The target is the Bacillaceae UPF0738 protein AZI98_06620.

Target sequence: MKKRIKVLAVSKTEGKLLLETEHVHDAGNLAAKGQMLVDSDQFSFIYILDNGEDFFYIDLSSDIWPHLKEAKNEELPVYAKVGEKEILLTQFHEELEFLLENIKGNANYGEEMEKMVESVFY

Starting nanobody binder, numbered sequentially along the chain: EVQLVESGGGLVQPGRSLTLSCAASGFTIWYLVMGWYRQAPGKQRELVAAILGGDIYYADSVKGRFTISRDNAKNSIYLQMNSLRPEDTALYYCARLIGLFDSGTALYWGQGTQVTVSS

In silico complex, binder last:
Amino acid sequence: MKKRIKVLAVSKTEGKLLLETEHVHDAGNLAAKGQMLVDSDQFSFIYILDNGEDFFYIDLSSDIWPHLKEAKNEELPVYAKVGEKEILLTQFHEELEFLLENIKGNANYGEEMEKMVESVFY
Amino acid sequence: EVQLVESGGGLVQPGRSLTLSCAASGFTIWYLVMGWYRQAPGKQRELVAAILGGDIYYADSVKGRFTISRDNAKNSIYLQMNSLRPEDTALYYCARLIGLFDSGTALYWGQGTQVTVSS
Repeated sequence: MKKRIKVLAVSKTEGKLLLETEHVHDAGNLAAKGQMLVDSDQFSFIYILDNGEDFFYIDLSSDIWPHLKEAKNEELPVYAKVGEKEILLTQFHEELEFLLENIKGNANYGEEMEKMVESVFY
Repeated sequence: EVQLVESGGGLVQPGRSLTLSCAASGFTIWYLVMGWYRQAPGKQRELVAAILGGDIYYADSVKGRFTISRDNAKNSIYLQMNSLRPEDTALYYCARLIGLFDSGTALYWGQGTQVTVSS
């Protein structure tokens, strides 16, 4: 997967969750697309950004999932800091909830993925 | 209403080629994971090829023989199948995935188009 962006730190400040990412060139034109995907092989969720030419993929690895659950329960907006820009990840909670519902009880994702999602989010 | 319509299947001899088409309606495929699955009789459905932006996945069994492509203007994906073998006989489905490639998870399916490879 080209242009996969690792989350390095998570912080909760003044009513928002902030995902601090590794350095990315060309971050100035990135826009949130309101879509998430599942990567059951890497035990992560992927949020899509688009700079008009290429897609960039924020990697929401399982180690940060407790923070995502917390933000969902508190209805906090989620931002990603990519380069010097903070980007509101639109539709974040709606997309995450949709993915969680699709994983629940679904053998297509693999037993380990199902167990990890259940242990953290349910 | 979301629909995926496959076409281009048929009966062909080993070594020949076919091109499958899938037209999507009710949504745009621009930044979605789209793919082709196949299901042979008595077998589980398997992911054959998938595309997301510039990233492409092929199953090992078809790598080098099959080519997936996307036409955003026609909101369609295609599967060019070359050097067909009897083992490629299956019902081929176009799908929108919500999992990344090897995750094997489809959200929507078409009705499928039959490919039969025999002498």

Every structure and effect described here comes from computational prediction, not from measurement.

The first round makes the swaps R96G and G99R in the binder's CDR3 loop, where Arg96 grazes target Gln35 and Gly99 grazes target Val38. The pair scores below the starting design, which remains the template, the best design so far and the basis for the next round. The variant cannot be placed reliably on the target. An arginine may not fit where glycine sat, but the swaps cannot be judged separately.

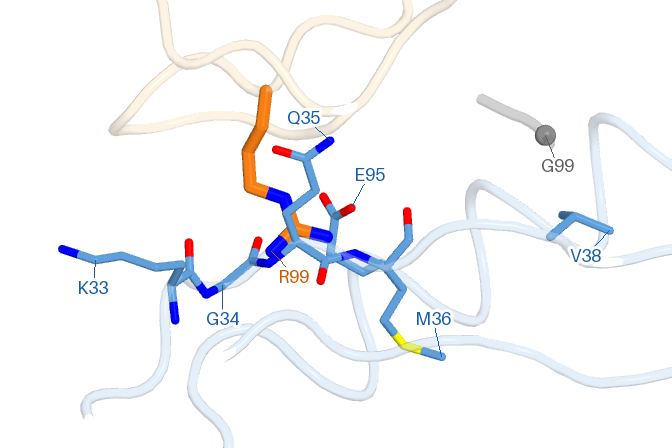
G99R is laid onto the template's pose near target Gln35 and Val38, with the old side chain in gray, the new one in orange and target residues in blue. The close-ups each come from a single predicted structure, whose polar contacts are dashed; only those that persist from model to model count as bonds in the text.

Round two combines Y31R in CDR1 with D102K in CDR3. Binder Tyr31 rests against target Gln35 and Phe55, while binder Asp102 sits near the similarly charged target Asp41. The combination is computed to be favorable and becomes the template. Arg31 lies against target Lys33 and Phe55 and makes a backbone hydrogen bond to Gln35. Lys102 finds no steady partner, so any benefit from it plausibly comes from removing repulsion between acids.

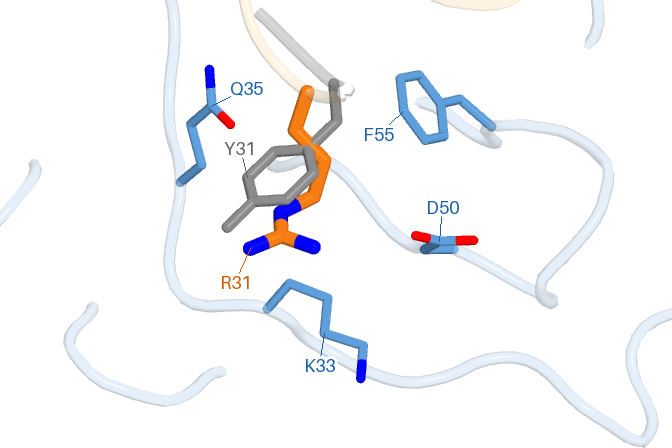
Y31R is shown with target Lys33, Gln35, Asp50 and Phe55.

Round three changes neighbors in CDR1 with W30S and R31F. Trp30 hydrogen-bonds to target Asp50 and leans on Phe55, and Arg31 has the contacts just described. This variant scores far below the template, and no dependable pose emerges. Serine may leave target Phe55 poorly covered, though the phenylalanine at binder position 31 could also be responsible.

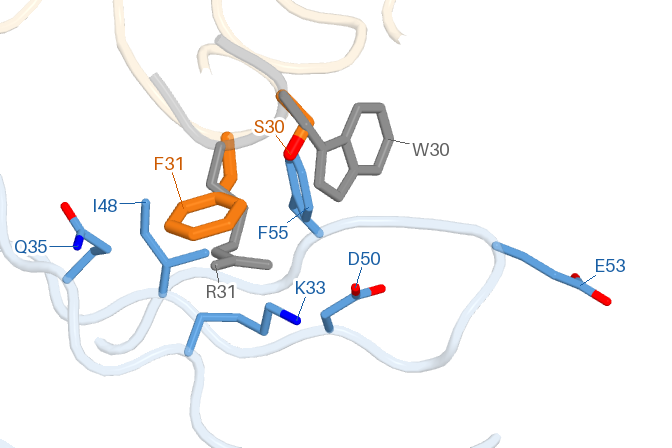
W30S and R31F appear among target Lys33, Gln35, Asp50 and Phe55.

In round four, L52E in CDR2 accompanies S103T in CDR3. Leu52 sits against the target's Phe55 and Tyr57 rings, while Ser103 touches target Asp41 and has a backbone hydrogen bond to Ser40. The result is computed to be strongly unfavorable, with the binder's position left uncertain. Pressing a charged carboxylate against aromatic rings is a likely cost, since it must shed water without gaining a good partner, but the threonine may contribute too.

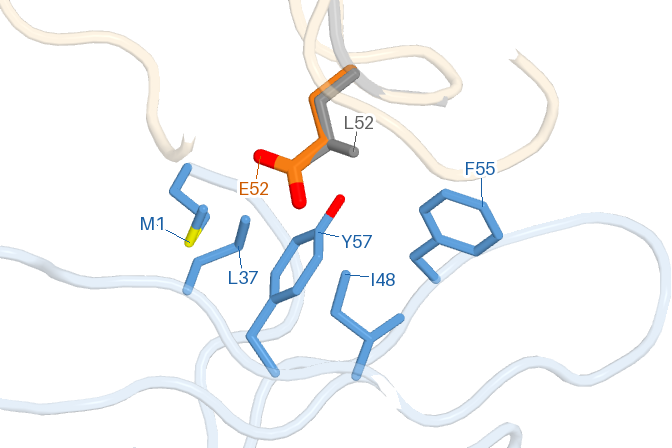
L52E is overlaid on the template's pose beside target Leu37, Phe55 and Tyr57.

Round five tries D55F alone. This CDR2 aspartate hydrogen-bonds to target Tyr57 and to the backbone of target Lys2. The swap scores far below the template and yields no trustworthy arrangement of the complex. A phenyl ring cannot replace those hydrogen bonds, which suggests that the site needs a polar group more than added bulk.

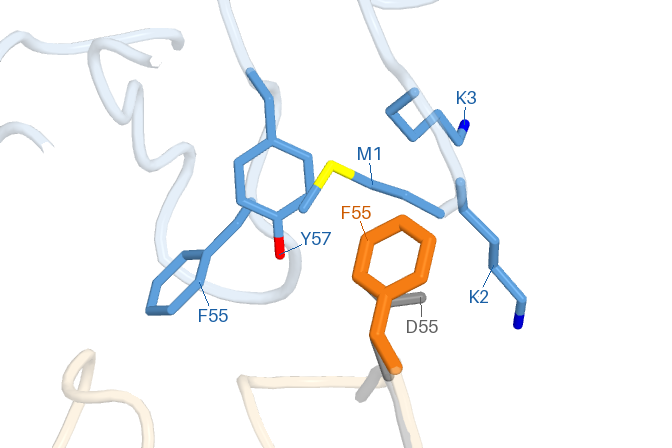
D55F is laid onto the template's pose near target Met1, Lys2 and Tyr57.

Round six makes W30K, replacing the binder tryptophan that meets target Asp50 and Phe55. It is computed to be very unfavorable, and the binder has no clear placement. Lysine might have been expected to pair with Asp50, but a nearby opposite charge is evidently not enough. Losing the ring while adding a positive charge beside the binder's own Arg31 may be the difficulty.

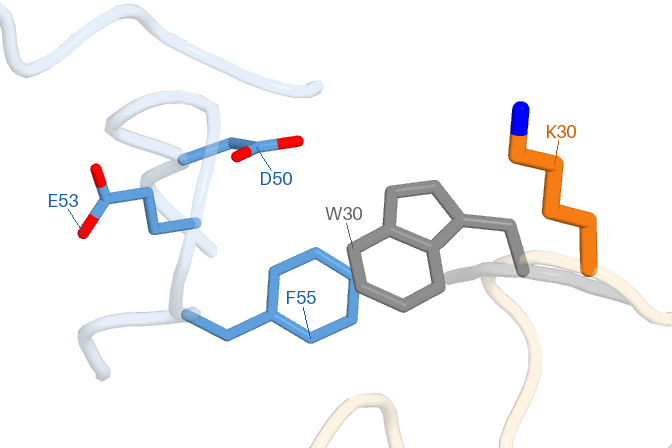
W30K is shown near target Asp50, Glu53 and Phe55.

Round seven pairs L100M with S103H in CDR3. Leu100 touches target Met1 and Asp39, and its backbone hydrogen-bonds to that of Val38; Ser103 meets target Ser40 and Asp41. Together the swaps score below the template. Met100 keeps the leucine's contacts and adds packing against target Leu37 and Val38, while His103 hydrogen-bonds to Asp41 but loses the bond to Ser40. That loss might matter, though the contacts do not clearly explain the decline.

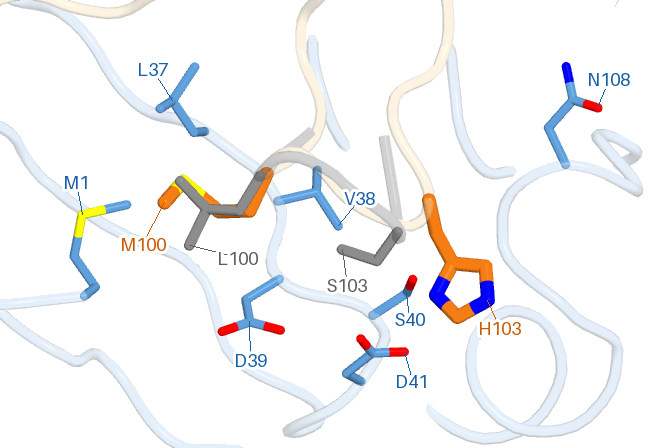
L100M and S103H appear with target Met1, Leu37, Val38, Asp39, Ser40 and Asp41.

Round eight brings G53E together with S103T. Gly53 in CDR2 only brushes target Phe55, and Ser103 still lies by target Ser40 and Asp41. The pair scores far below the template, without a reliable pose. Glutamate could crowd the aromatic surface, or threonine's extra methyl group could disturb CDR3. Both variants carrying S103T fare badly, but neither isolates it.

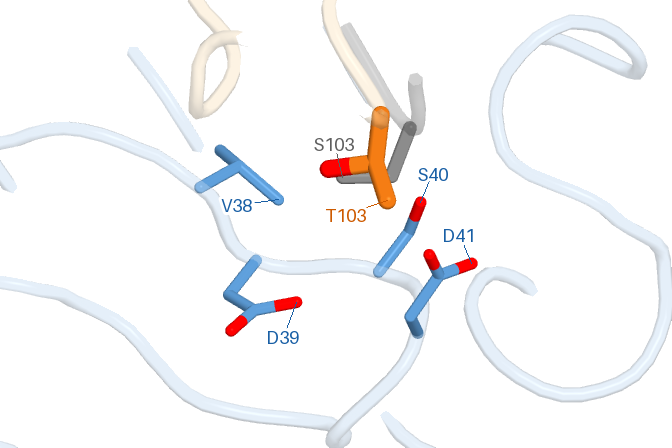
S103T is shown beside target Val38, Asp39, Ser40 and Asp41.

Round nine changes only that serine next to target Ser40 and Asp41, with S103D. The computed effect is strongly unfavorable, and the prediction settles on no pose. Repulsion is the likely reason, because the new carboxylate would sit close to target Asp39 and Asp41.

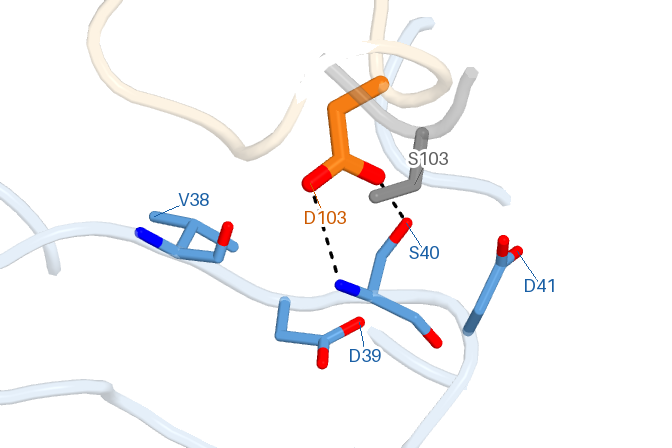
S103D is shown with target Asp39, Ser40 and Asp41.

Round ten combines W30E and I98L. Trp30 contacts target Asp50 and Phe55, while Ile98 in CDR3 pairs its backbone with target Val38 and rests on the target's helical residues Leu99 and Asn102. The variant scores above the template, and both swaps are carried forward. Leu98 keeps those contacts and also reaches target Phe98. Glu30 gives up the tryptophan's contacts and sits near the like charge of Asp50, and binder Arg31 loses its backbone bond to target Gln35. Better packing by the differently branched leucine is a plausible explanation, but neither swap is tested alone.

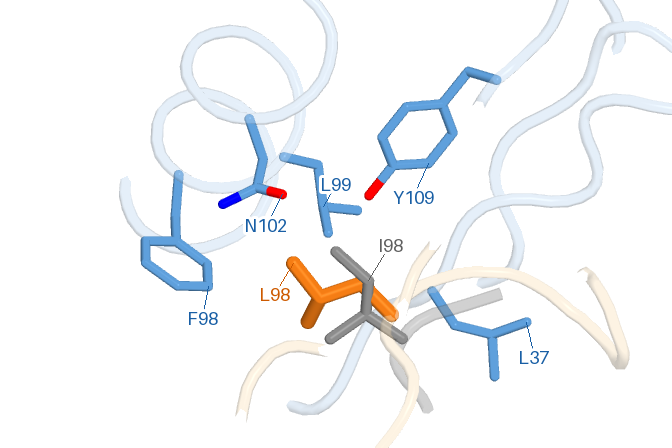
I98L appears among target Leu37, Phe98, Leu99, Asn102 and Tyr109.

Round eleven alters CDR2 with G53L and D55G. Gly53 makes only glancing contact with target Phe55, while Asp55 now touches target Met1 as well as bonding to Lys2 and Tyr57. The pair is computed to be highly unfavorable and cannot be positioned with confidence. Leucine may lack room, and glycine removes the aspartate's polar group while probably loosening the loop.

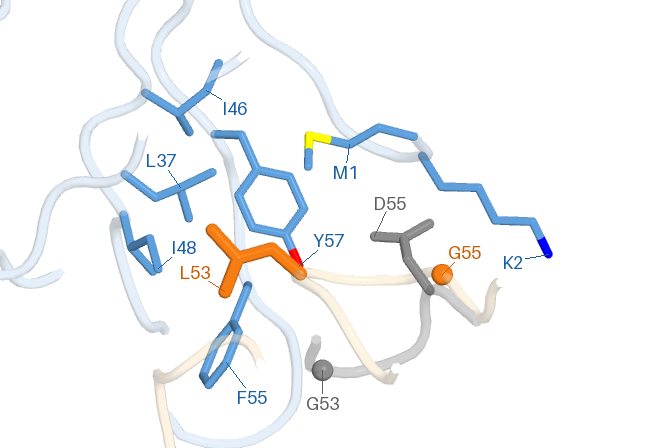
G53L and D55G are overlaid on the template's pose near target Met1, Lys2, Phe55 and Tyr57.

In round twelve, D55I alone replaces the binder's partner for target Met1, Lys2 and Tyr57. It scores far below the template, again with no dependable pose. Phenylalanine, glycine and isoleucine differ widely in shape, but none offers side-chain hydrogen bonding, which points to the aspartate's polar chemistry as the important feature.

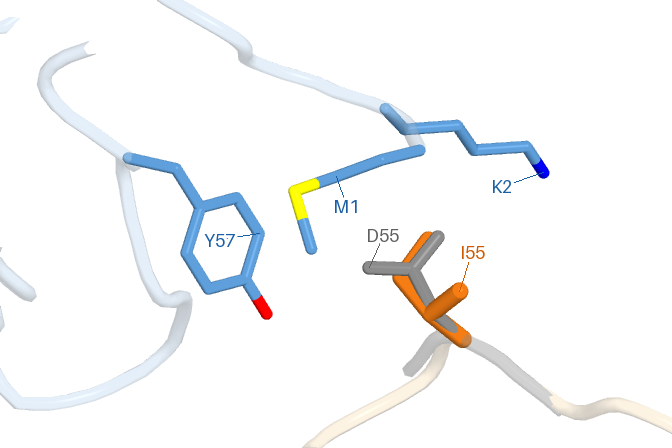
D55I is laid onto the template's pose beside target Met1, Lys2 and Tyr57.

Round thirteen makes L100R. In this template, Leu100 lies against target Met1, Leu37 and Asp39, with its backbone bonded to Val38. The swap is computed to be strongly unfavorable, leaving the complex poorly defined. Although Asp39 offers an opposite charge, the long, charged arginine probably suits this partly hydrophobic site poorly and may upset the backbone pairing.

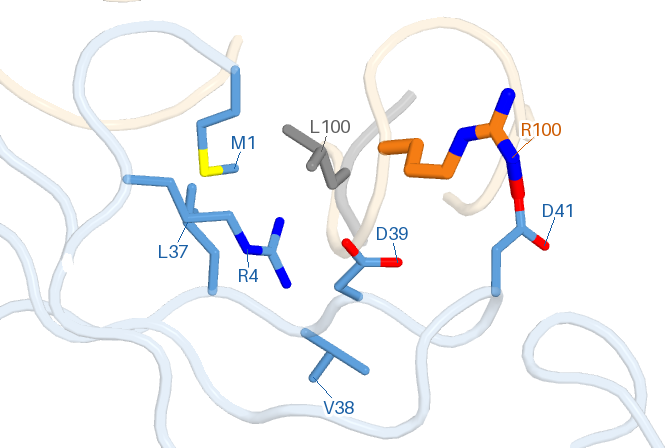
L100R is shown with target Met1, Arg4, Leu37, Val38 and Asp39.

Round fourteen tries G104D at a CDR3 glycine that makes a backbone hydrogen bond to target Asn108. The variant scores far below the template. Asp104 holds no consistent contact with the target. Glycine can adopt backbone angles that are costly for other residues, so the loop may need it to reach Asn108, although the added charge could also interfere.

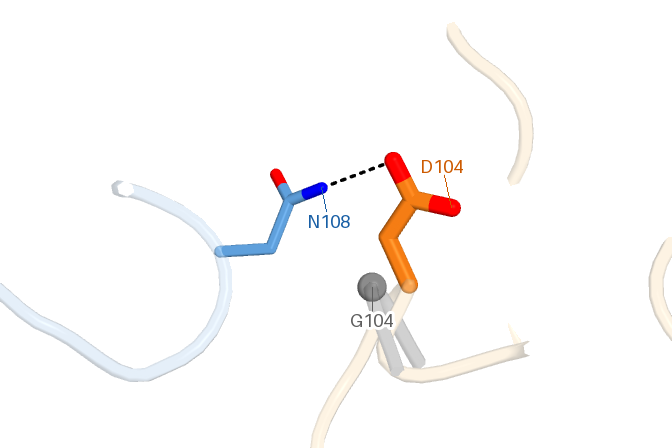
G104D is shown beside target Asn108.

Round fifteen makes L32K in CDR1, where the leucine scarcely reaches target Gln35. The swap is computed to be favorable and joins the template. Lys32 now packs against Gln35, and its long, flexible chain with a polar tip probably suits that amide better. Elsewhere, binder Ser103 gains hydrogen bonds to target Asp39 and Ser40 and contact with Asp41. Binder Asp55 loses its bond to target Lys2, and binder Lys102 loses a salt bridge it had by now formed with target Asp41, so the effect may not be purely local.

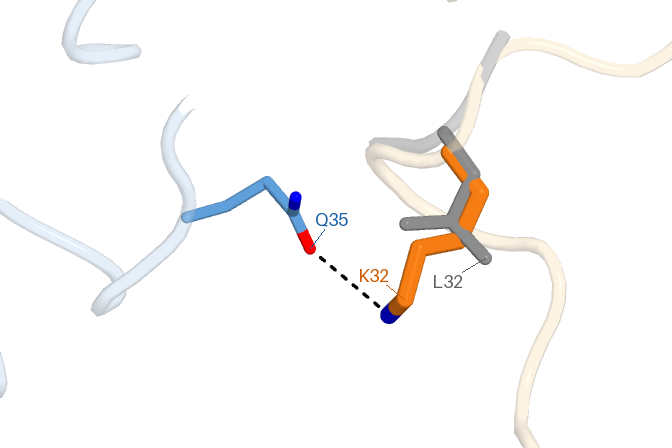
L32K is shown next to target Gln35.

Round sixteen introduces L107T, at a CDR3 leucine resting on target Phe98. It scores below the template. Thr107 only skims target Asn102, although binder Asp55 recovers its bond to the backbone of target Lys2. The shorter, more polar threonine seems unable to cover the aromatic ring as leucine does.

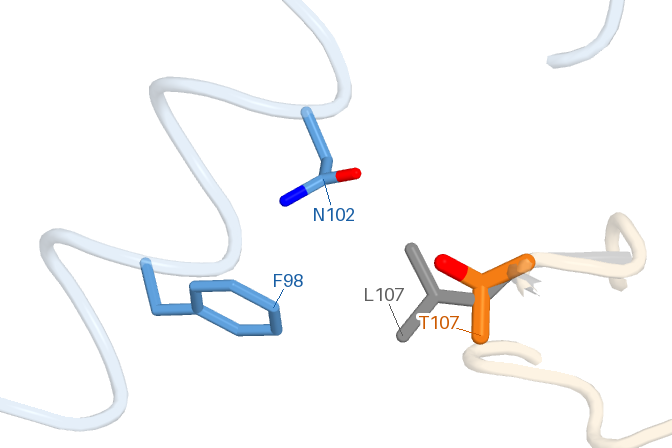
L107T appears with target Phe98 and Asn102.

Round seventeen tests L52W, where the binder leucine nestles against target Ile48, Phe55 and Tyr57. The computed effect is very unfavorable, and no convincing pose results. Tryptophan is hydrophobic but probably too large. Taken with the earlier glutamate variant, this suggests a site that is selective about both size and polarity.

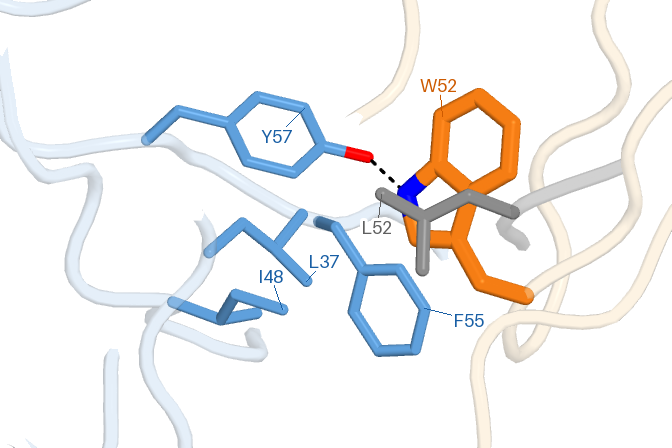
L52W is overlaid on the template's pose among target Leu37, Ile48, Phe55 and Tyr57.

Round eighteen makes R31Y, returning to the starting residue. Arg31 at this stage touches target Lys33 and Phe55 and forms a salt bridge with Asp50. The variant scores above the template and replaces it. Tyr31 spreads across target Lys33, Gln35, Ile48, Asp50 and Phe55 and hydrogen-bonds to Asp50, so a ring with a hydroxyl appears well matched to this mixed surface. Binder Leu52 gains contact with target Leu37, binder Asp55 with target Met1, and binder Lys102 regains its salt bridge to target Asp41, while Ser103 loses its contacts with target Asp39, Ser40 and Asp41. The result hints that D102K drove the gain in round two, though the surrounding sequence has since changed.

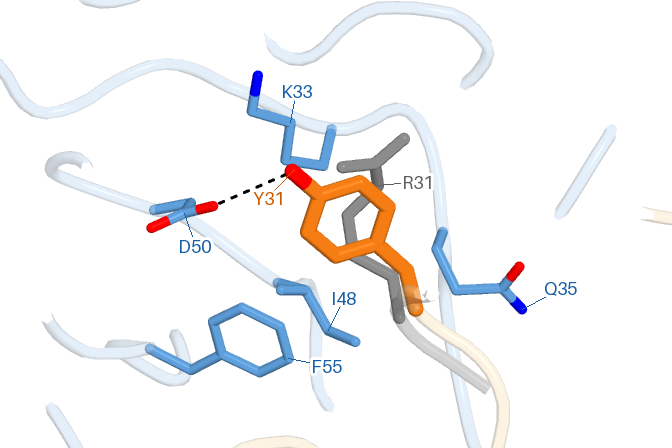
R31Y is shown with target Lys33, Gln35, Ile48, Asp50 and Phe55.

The best design overall carries W30E, L32K, I98L and D102K. It scores far above the start, and its interface is predicted with confidence.

Final sequence: EVQLVESGGGLVQPGRSLTLSCAASGFTIEYKVMGWYRQAPGKQRELVAAILGGDIYYADSVKGRFTISRDNAKNSIYLQMNSLRPEDTALYYCARLLGLFKSGTALYWGQGTQVTVSS

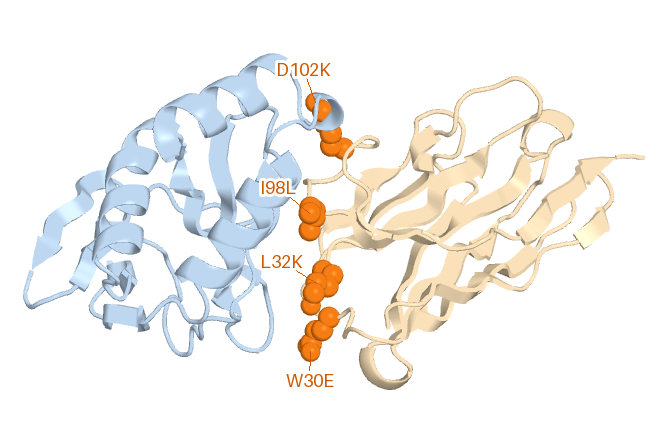
The whole final complex is shown with the target in pale blue, the binder in pale orange and the side chains that differ from the start as orange spheres.

Against this target, the predictions favor a CDR3 whose backbone pairs with target Val38 at binder positions 98 and 100, supported by medium-sized hydrophobic side chains. Binder Leu98 and Leu107 cover target Phe98, binder Leu100 meets target Met1, Asp39 and Ile46, and binder Thr105 rests on target Tyr109. Near the target's acidic Asp39 and Asp41, the favored loop has lysine at 102 and a small, neutral serine at 103, followed by glycine at 104.

Across the target's strands and adjoining loop, the predictions favor binder Tyr31 for broad packing and a hydrogen bond, Lys32 against target Gln35, and Val33 against target Leu37. In CDR2 they favor leucine at 52 on the aromatic patch and aspartate at 55 for hydrogen bonding to target Tyr57. Binder position 30 is less clear, since lysine is disfavored and glutamate advances only alongside I98L. The changes to avoid in the binder are an acid at 103 or 104 and probably 102, arginine at 100, a bulky ring at 52, a nonpolar residue at 55 and a short polar one at 107. Charge at 52 and larger residues in place of Gly53 or Gly99 also look risky, though that evidence comes only from paired swaps.